# Side-chain changes in a minibinder against a DUF503 domain-containing protein

The surface that the binder covers on its target, a DUF503 domain-containing protein from Pseudomonadota, is made of strands, neighbouring loops and the end of a helix. It mixes nonpolar side chains with polar and charged ones. The binder, an 82-residue minibinder, lays its first and third helices across it.

The target sequence is: MPFSRIDNLPEGTLDADVWVAVVSLHLPEAQSLKGRRALVHPIVERAAKAGFAAADLSKGDRWQRAELAFAAVGRPGSGLKDRLSLFVDDLSRDPRLALLDVALEER

The starting design is: SRLRFEKMIFNVVRAVAYSKGVDMSDDDISKVAQLLADIFVEDGISGVDEVVEIIDGYTPDELRSLVREAIEEGYEVDPELI

Predicted structure:
Amino acid sequence: MPFSRIDNLPEGTLDADVWVAVVSLHLPEAQSLKGRRALVHPIVERAAKAGFAAADLSKGDRWQRAELAFAAVGRPGSGLKDRLSLFVDDLSRDPRLALLDVALEER
Amino acid sequence: SRLRFEKMIFNVVRAVAYSKGVDMSDDDISKVAQLLADIFVEDGISGVDEVVEIIDGYTPDELRSLVREAIEEGYEVDPELI
């Protein structure tokens, strides 16, 4: 956003880091849209409890595939990237989920 | 990277085995993931969707046979996959 035209503050004083993780999951036991929702909903709830925003980006006709986004905001140097990365890695502890890919980007 | 590819295969094998009621230890899954990675690379298979489709198609007996084959071929447990 090109709206930071006022440099009244010291560099970094009001800075925030924003990180986004986009993950792809294979869900072999999902056999319907309802089945996918039942697997995804607890993940979204866990993200919220961990302090992350979550969005289900999944396409409607691939019930065994979930595409999820997680976002975090925090102070520079607060370990935000690492906390988000650990949350995503912990998804692999559920044997019903196969983590296929992770894209982790600072925004 | 090869490790990232093996890890994705590990994750898919574990989830597919679970969904089909096949009891596979993480140690055995790590061996199978390495075997499958070698097969897929040799066959020019690197796409996530194709890997998932192939592994989804294994029967319980085929999954058990993959464990046996990975052991016979000498694949060792890889803790980095687990």

All structures and outcomes here come from comparing computer predictions of the complex, and none is measured. Each round is made from the best design so far and judged against it.

## Alanine 15 to proline

Would changing the binder's alanine 15 to proline disrupt binding to the target?

Yes, predicted binding is severely disrupted. In the starting design, Ala15 lies in the first helix and rests against the target's Pro28 and Ala98. With proline, the binder cannot be placed reliably on the target. Proline lacks the backbone hydrogen that helical hydrogen bonding needs, so it may distort this helix. Alanine stays.

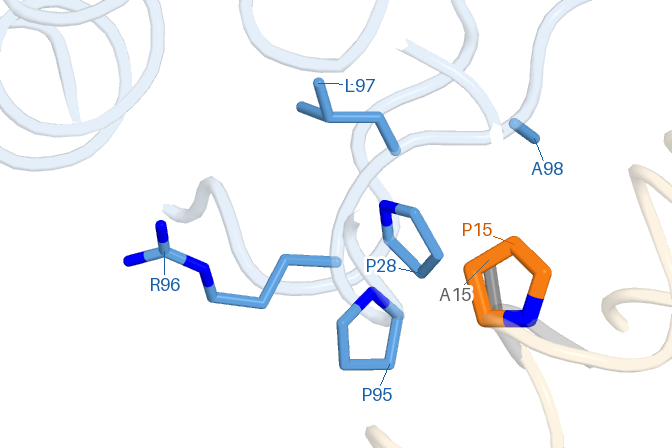
Alanine 15 to proline, with the old side chain in gray, the new one in orange, and the target's Pro28, Pro95, Arg96, Leu97 and Ala98 in blue. Here and below, any dashes link polar atoms that lie close in one sampled model; a bond that most other predictions lack is treated as absent in the text.

## Alanine 15 to methionine

Does changing alanine 15 to methionine strengthen or weaken the complex?

It greatly weakens the modelled complex, leaving no trustworthy arrangement of the two proteins. Methionine is comfortable in helices, so size is the likelier problem: the space beside the target's Pro28 and Ala98 may hold little more than a methyl group. The change is dropped.

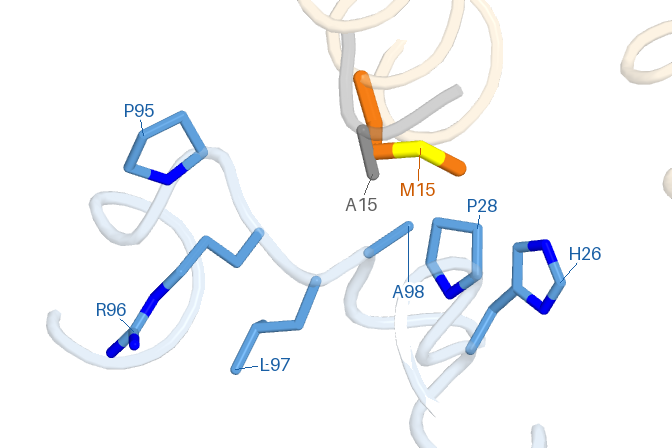
Alanine 15 to methionine, with target residues including His26, Pro28 and Ala98.

## Aspartate 49 to alanine and aspartate 56 to glutamate

Does changing aspartate 49 to alanine, together with aspartate 56 to glutamate, strengthen the binder's hold?

No, predicted binding gets much weaker. Both residues are in the third helix, where Asp49 forms salt bridges with the target's Arg62 and Arg65, and Asp56 touches and hydrogen-bonds to the target's His26. The variant's placement is uncertain. Alanine removes a charge and glutamate lengthens a side chain, but this round cannot separate their effects. Neither is kept.

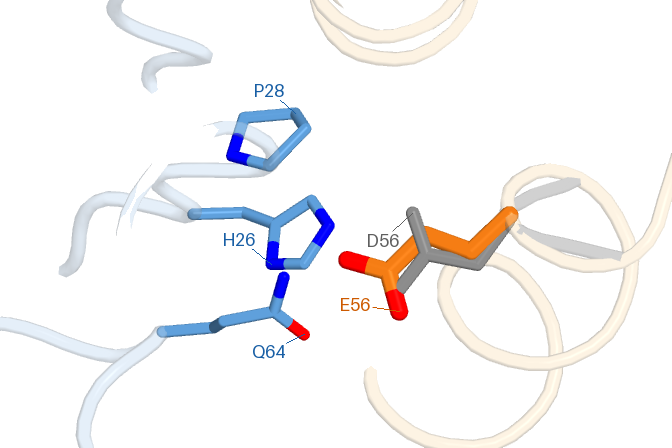
Aspartate 56 to glutamate, with the variant laid onto the earlier design's pose beside the target's His26, Pro28 and Gln64.

## Alanine 15 to phenylalanine

What binding outcome is expected from alanine 15 to phenylalanine?

Binding is expected to be greatly impaired. Alanine's fit against the target's Pro28 and Ala98 gives way to a complex with no dependable geometry. As with methionine, the side chain is probably too large to let the helix sit close. The starting design remains the best so far.

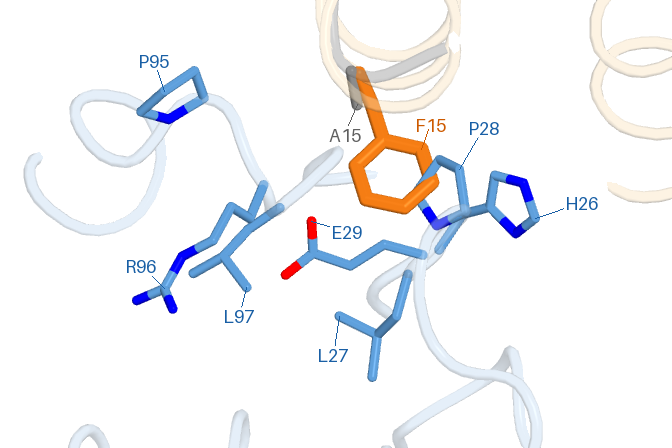
Alanine 15 to phenylalanine, overlaid on the earlier design's pose, with target residues including His26, Pro28 and Pro95.

## Tyrosine 18 to isoleucine

Briefly, what does tyrosine 18 to isoleucine do to binding?

It impairs predicted binding. Tyr18, in the first helix, lies against the target's Pro95 and Arg96, whereas isoleucine reaches only Pro95. The binder's Arg14 gains contact with that proline, but its Ala15 loses the target's Ala98. A shorter, branched side chain seems to cover this loop less well than a flat ring. Tyrosine stays.

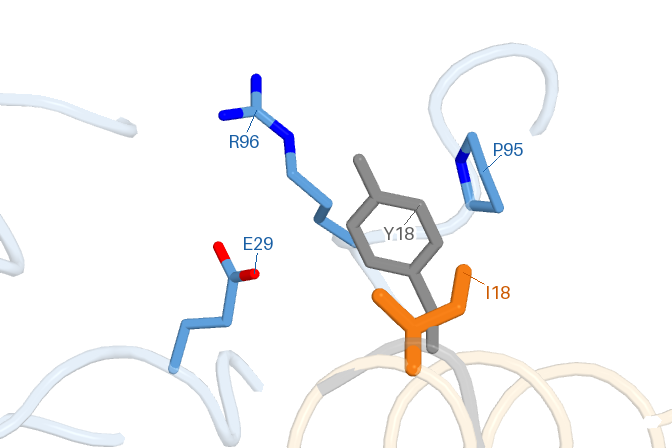
Tyrosine 18 to isoleucine, with the target's Glu29, Pro95 and Arg96.

## Valine 48 to glutamate

Is it true that the valine 48 to glutamate variant and the best design so far bind about equally?

No, the variant is predicted to bind worse. Val48, in the third helix, makes a nonpolar contact with the target's Leu100. Glutamate gives this up and brings a negative charge near the target's Asp101, which probably repels it. The change is discarded.

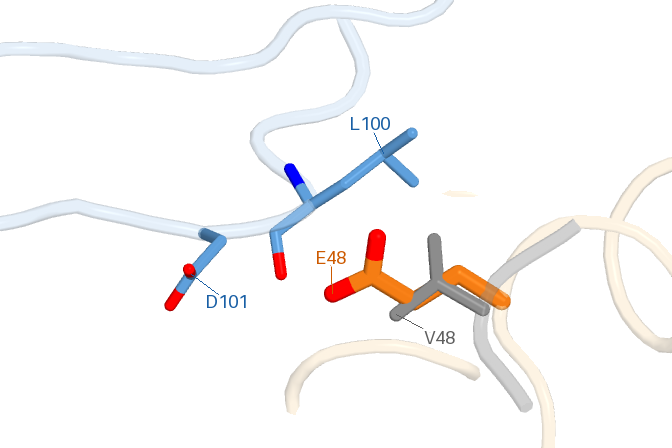
Valine 48 to glutamate, with the target's Leu100 and Asp101.

## Arginine 14 to methionine and aspartate 56 to glutamate

Would arginine 14 to methionine, combined with aspartate 56 to glutamate, disrupt binding?

Yes, computed binding suffers greatly. Before the changes, Arg14 in the first helix hydrogen-bonds to the backbone of the target's Ser92, and Asp56 engages the target's His26. Afterwards no reliable placement emerges. Methionine's side chain cannot donate arginine's hydrogen bond, though either change could contribute to the loss. Both are dropped.

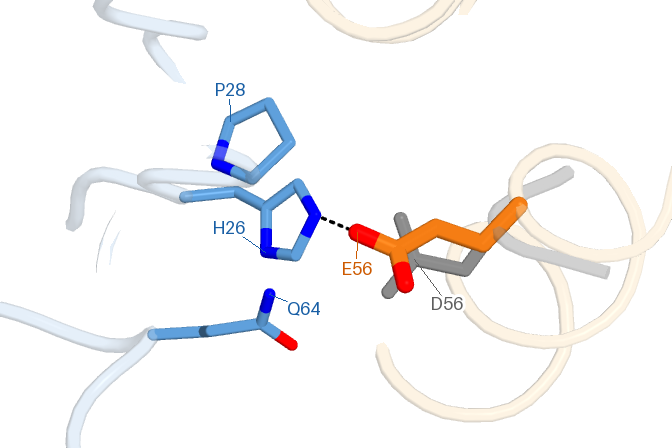
Aspartate 56 to glutamate, with the target's His26, Pro28 and Gln64.

## Serine 19 to tyrosine and glycine 57 to serine

Do serine 19 to tyrosine and glycine 57 to serine together strengthen or weaken the complex?

They strengthen the predicted complex. Ser19, in the first helix, touches the target's Pro28 and Glu29. Tyrosine keeps those contacts and adds a hydrogen bond to the target's Gln31, although the binder's Val16 loses touch with Pro28. Position 57, in the third helix, has no lasting target contact before or after.

Tyrosine's longer reach along the loop is a plausible explanation, but neither change is tested alone. Both are carried forward.

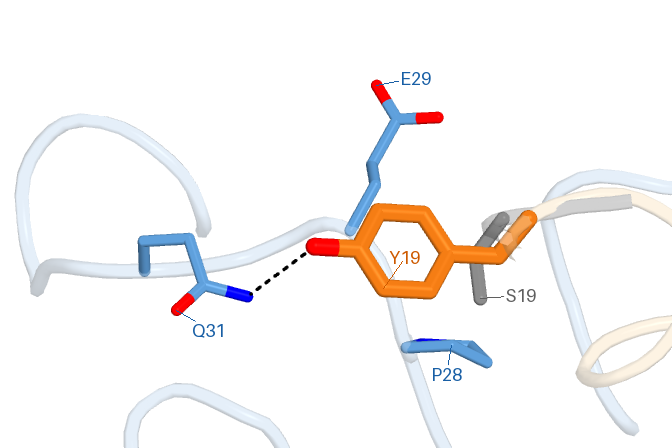
Serine 19 to tyrosine, with the target's Pro28, Glu29 and Gln31.

## Glutamate 50 to arginine

Does glutamate 50 to arginine strengthen how the binder holds onto the target?

Yes, it strengthens predicted binding. Position 50 is in the third helix, and neither side chain engages the target consistently, so the contacts do not explain why this charge reversal helps. Arg50 joins the best design so far.

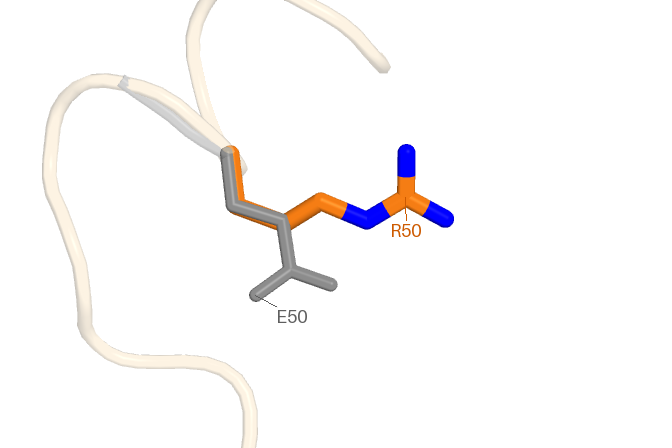
Glutamate 50 to arginine, with no target residue close enough to be drawn.

## Tyrosine 18 to histidine

How is tyrosine 18 to histidine expected to compare with the best design so far?

Its predicted binding is impaired. Histidine still meets the target's Pro95 and Arg96, but the binder's Val12 loses contact with the target's Ala98. Both replacements tried here are smaller than tyrosine and cost a contact with Ala98, which suggests that the larger ring helps seat the first helix. Tyrosine is retained.

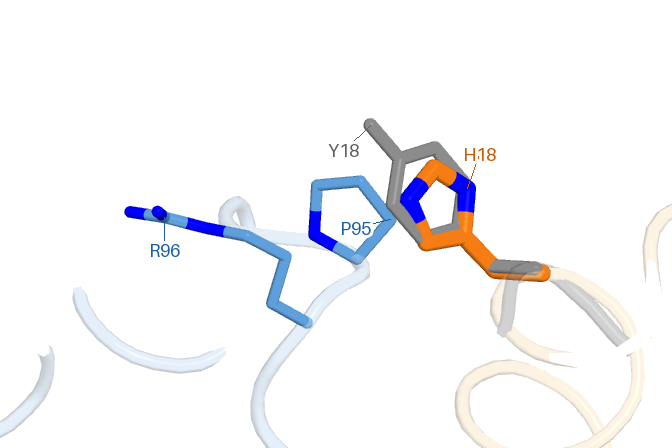
Tyrosine 18 to histidine, with the target's Pro95 and Arg96.

## Tyrosine 19 to isoleucine and aspartate 56 to proline

In short, how do tyrosine 19 to isoleucine and aspartate 56 to proline affect binding?

They sharply impair modelled binding, and the binder's position becomes uncertain. Isoleucine cannot make Tyr19's hydrogen bond to the target's Gln31. Proline cannot reproduce Asp56's side-chain bond to the target's His26 and may also bend the third helix. The share due to each is unknown, and neither is kept.

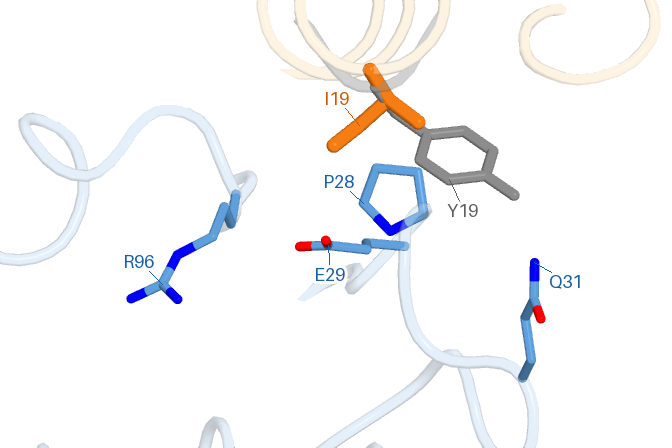
Tyrosine 19 to isoleucine, with the target's Pro28, Glu29, Gln31 and Arg96.

## Aspartate 49 to proline

The aspartate 49 to proline variant binds about as well as the best design so far: true or false?

False, it is predicted to bind far worse. Asp49 pairs with the target's Arg62 and Arg65, while the proline variant finds no convincing fit. Both variants that remove this aspartate fare badly, consistent with a need for its charge, although proline could also disturb the helix. Aspartate stays.

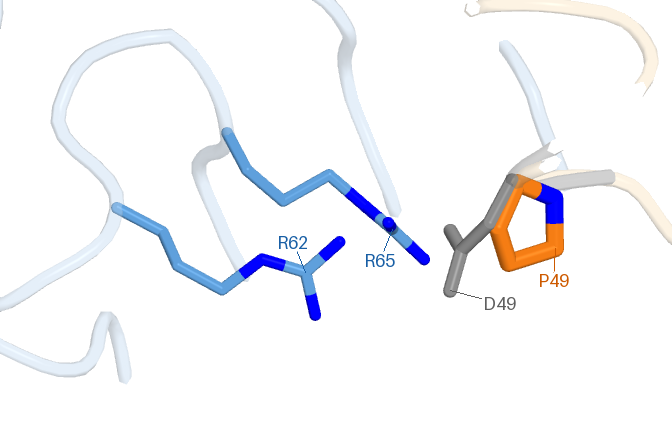
Aspartate 49 to proline, with the target's Arg62 and Arg65.

## Aspartate 56 to glutamate

Would aspartate 56 to glutamate on its own disrupt binding?

Yes, predicted binding is weaker. Glutamate still touches and hydrogen-bonds to the target's His26, but the binder's Val52 loses contact with the target's Leu100. The extra length may nudge the third helix out of position, and the change is dropped.

The earlier pairs containing this change lose much more. That hints at a cost from their changes at positions 49 and 14, although those pairs were built on the starting design.

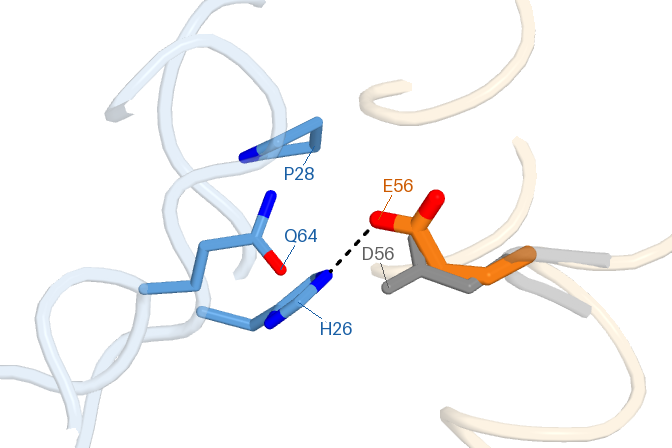
Aspartate 56 to glutamate, shown with His26, Pro28 and Gln64 of the target.

## Arginine 14 to tyrosine

Does arginine 14 to tyrosine strengthen or weaken the complex?

It weakens the computed complex greatly. Arg14 hydrogen-bonds to the backbone of the target's Ser92, and the tyrosine variant has no well-defined placement. A long, flexible, positive side chain suits the backbone oxygens exposed at a helix end, and a rigid ring probably cannot substitute for it. Arginine stays.

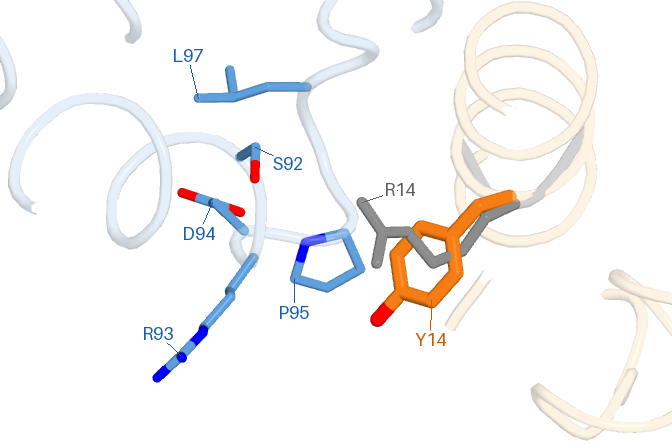
Arginine 14 to tyrosine, superimposed on the earlier design's pose, with the target's Ser92, Arg93, Asp94, Pro95 and Leu97.

## Aspartate 43 to asparagine

Does aspartate 43 to asparagine tighten the binder's hold on the target?

Yes, binding is predicted to strengthen. The change removes a negative charge from the second helix while nearly preserving the side chain's shape. Neither residue has a persistent target contact, so no direct interaction accounts for the gain. Asn43 is carried forward.

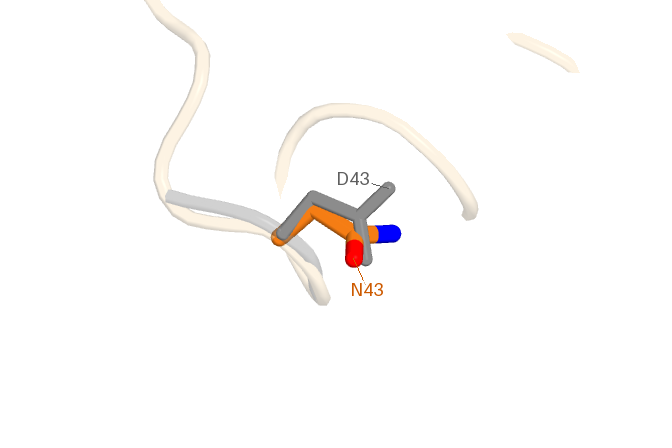
Aspartate 43 to asparagine, with no target residue near enough to appear.

## Isoleucine 39 to lysine

What is the expected outcome of isoleucine 39 to lysine?

Binding is expected to improve over the best design so far. This second-helix position makes no regular contact with the target as either residue, leaving the cause open. Like the changes at positions 43 and 50, it makes an acidic binder less negative, which might ease repulsion within the binder. Lys39 is kept.

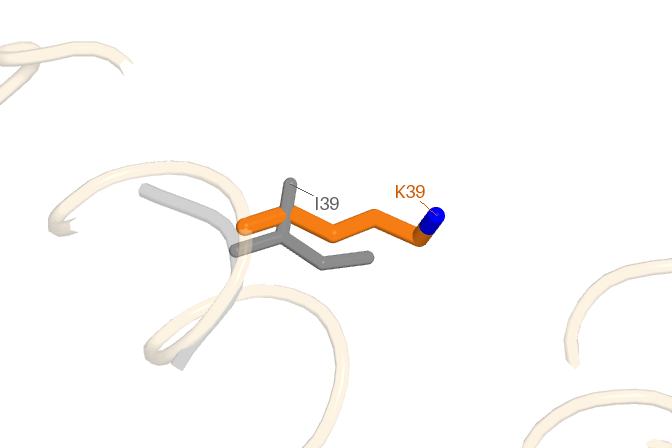
Isoleucine 39 to lysine, with no target residue within drawing distance.

## The overall best design

The best design combines serine 19 to tyrosine, isoleucine 39 to lysine, aspartate 43 to asparagine, glutamate 50 to arginine and glycine 57 to serine.

Its sequence is: SRLRFEKMIFNVVRAVAYYKGVDMSDDDISKVAQLLADKFVENGISGVDRVVEIIDSYTPDELRSLVREAIEEGYEVDPELI

It is predicted to bind far better than the starting design, and its interface is modelled with confidence. It also shows a salt bridge between the binder's Arg4 and the target's Asp101, which is absent at the start and cannot be assigned to a particular change.

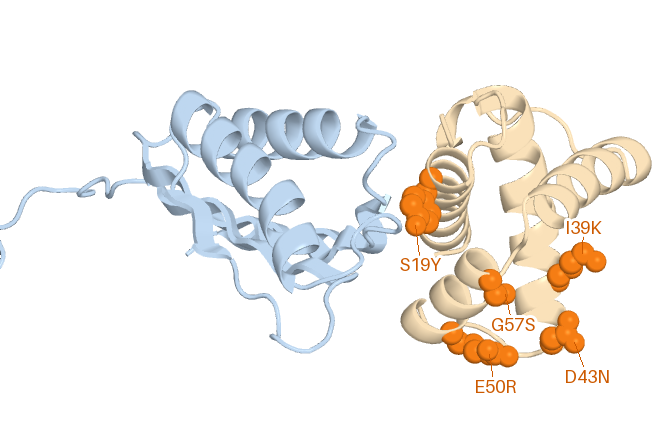
The whole final complex, with the target in pale blue, the binder in pale orange and the side chains that differ from the start as orange spheres.

## What does this target want from a binder?

On the binder's first helix, the predictions favor a small alanine at 15 against the target's Pro28 and Ala98, arginine at 14 for the backbone of Ser92, and tyrosine at 18 over Pro95 and Arg96. Tyrosine at 19, reaching the target's Gln31, is favored in combination with serine at 57. The binder's Met8, Asn11 and Val12 meet the target strand from Ala98 to Leu100, though no round tests them.

On the third helix, the predictions favor nonpolar valine at 48 against the target's Leu100, aspartate at 49 for Arg62 and Arg65, and aspartate over the longer glutamate at 56 for His26. The binder's untested Val52 touches both His26 and Leu100. Away from the contacts, lysine at 39, asparagine at 43 and arginine at 50 are favored for reasons that remain uncertain.

The predictions argue against bulk at position 15, smaller side chains at 18, a negative charge at 48, prolines in the contacting helices, and giving up the polar contacts of the binder's Arg14 and Asp49.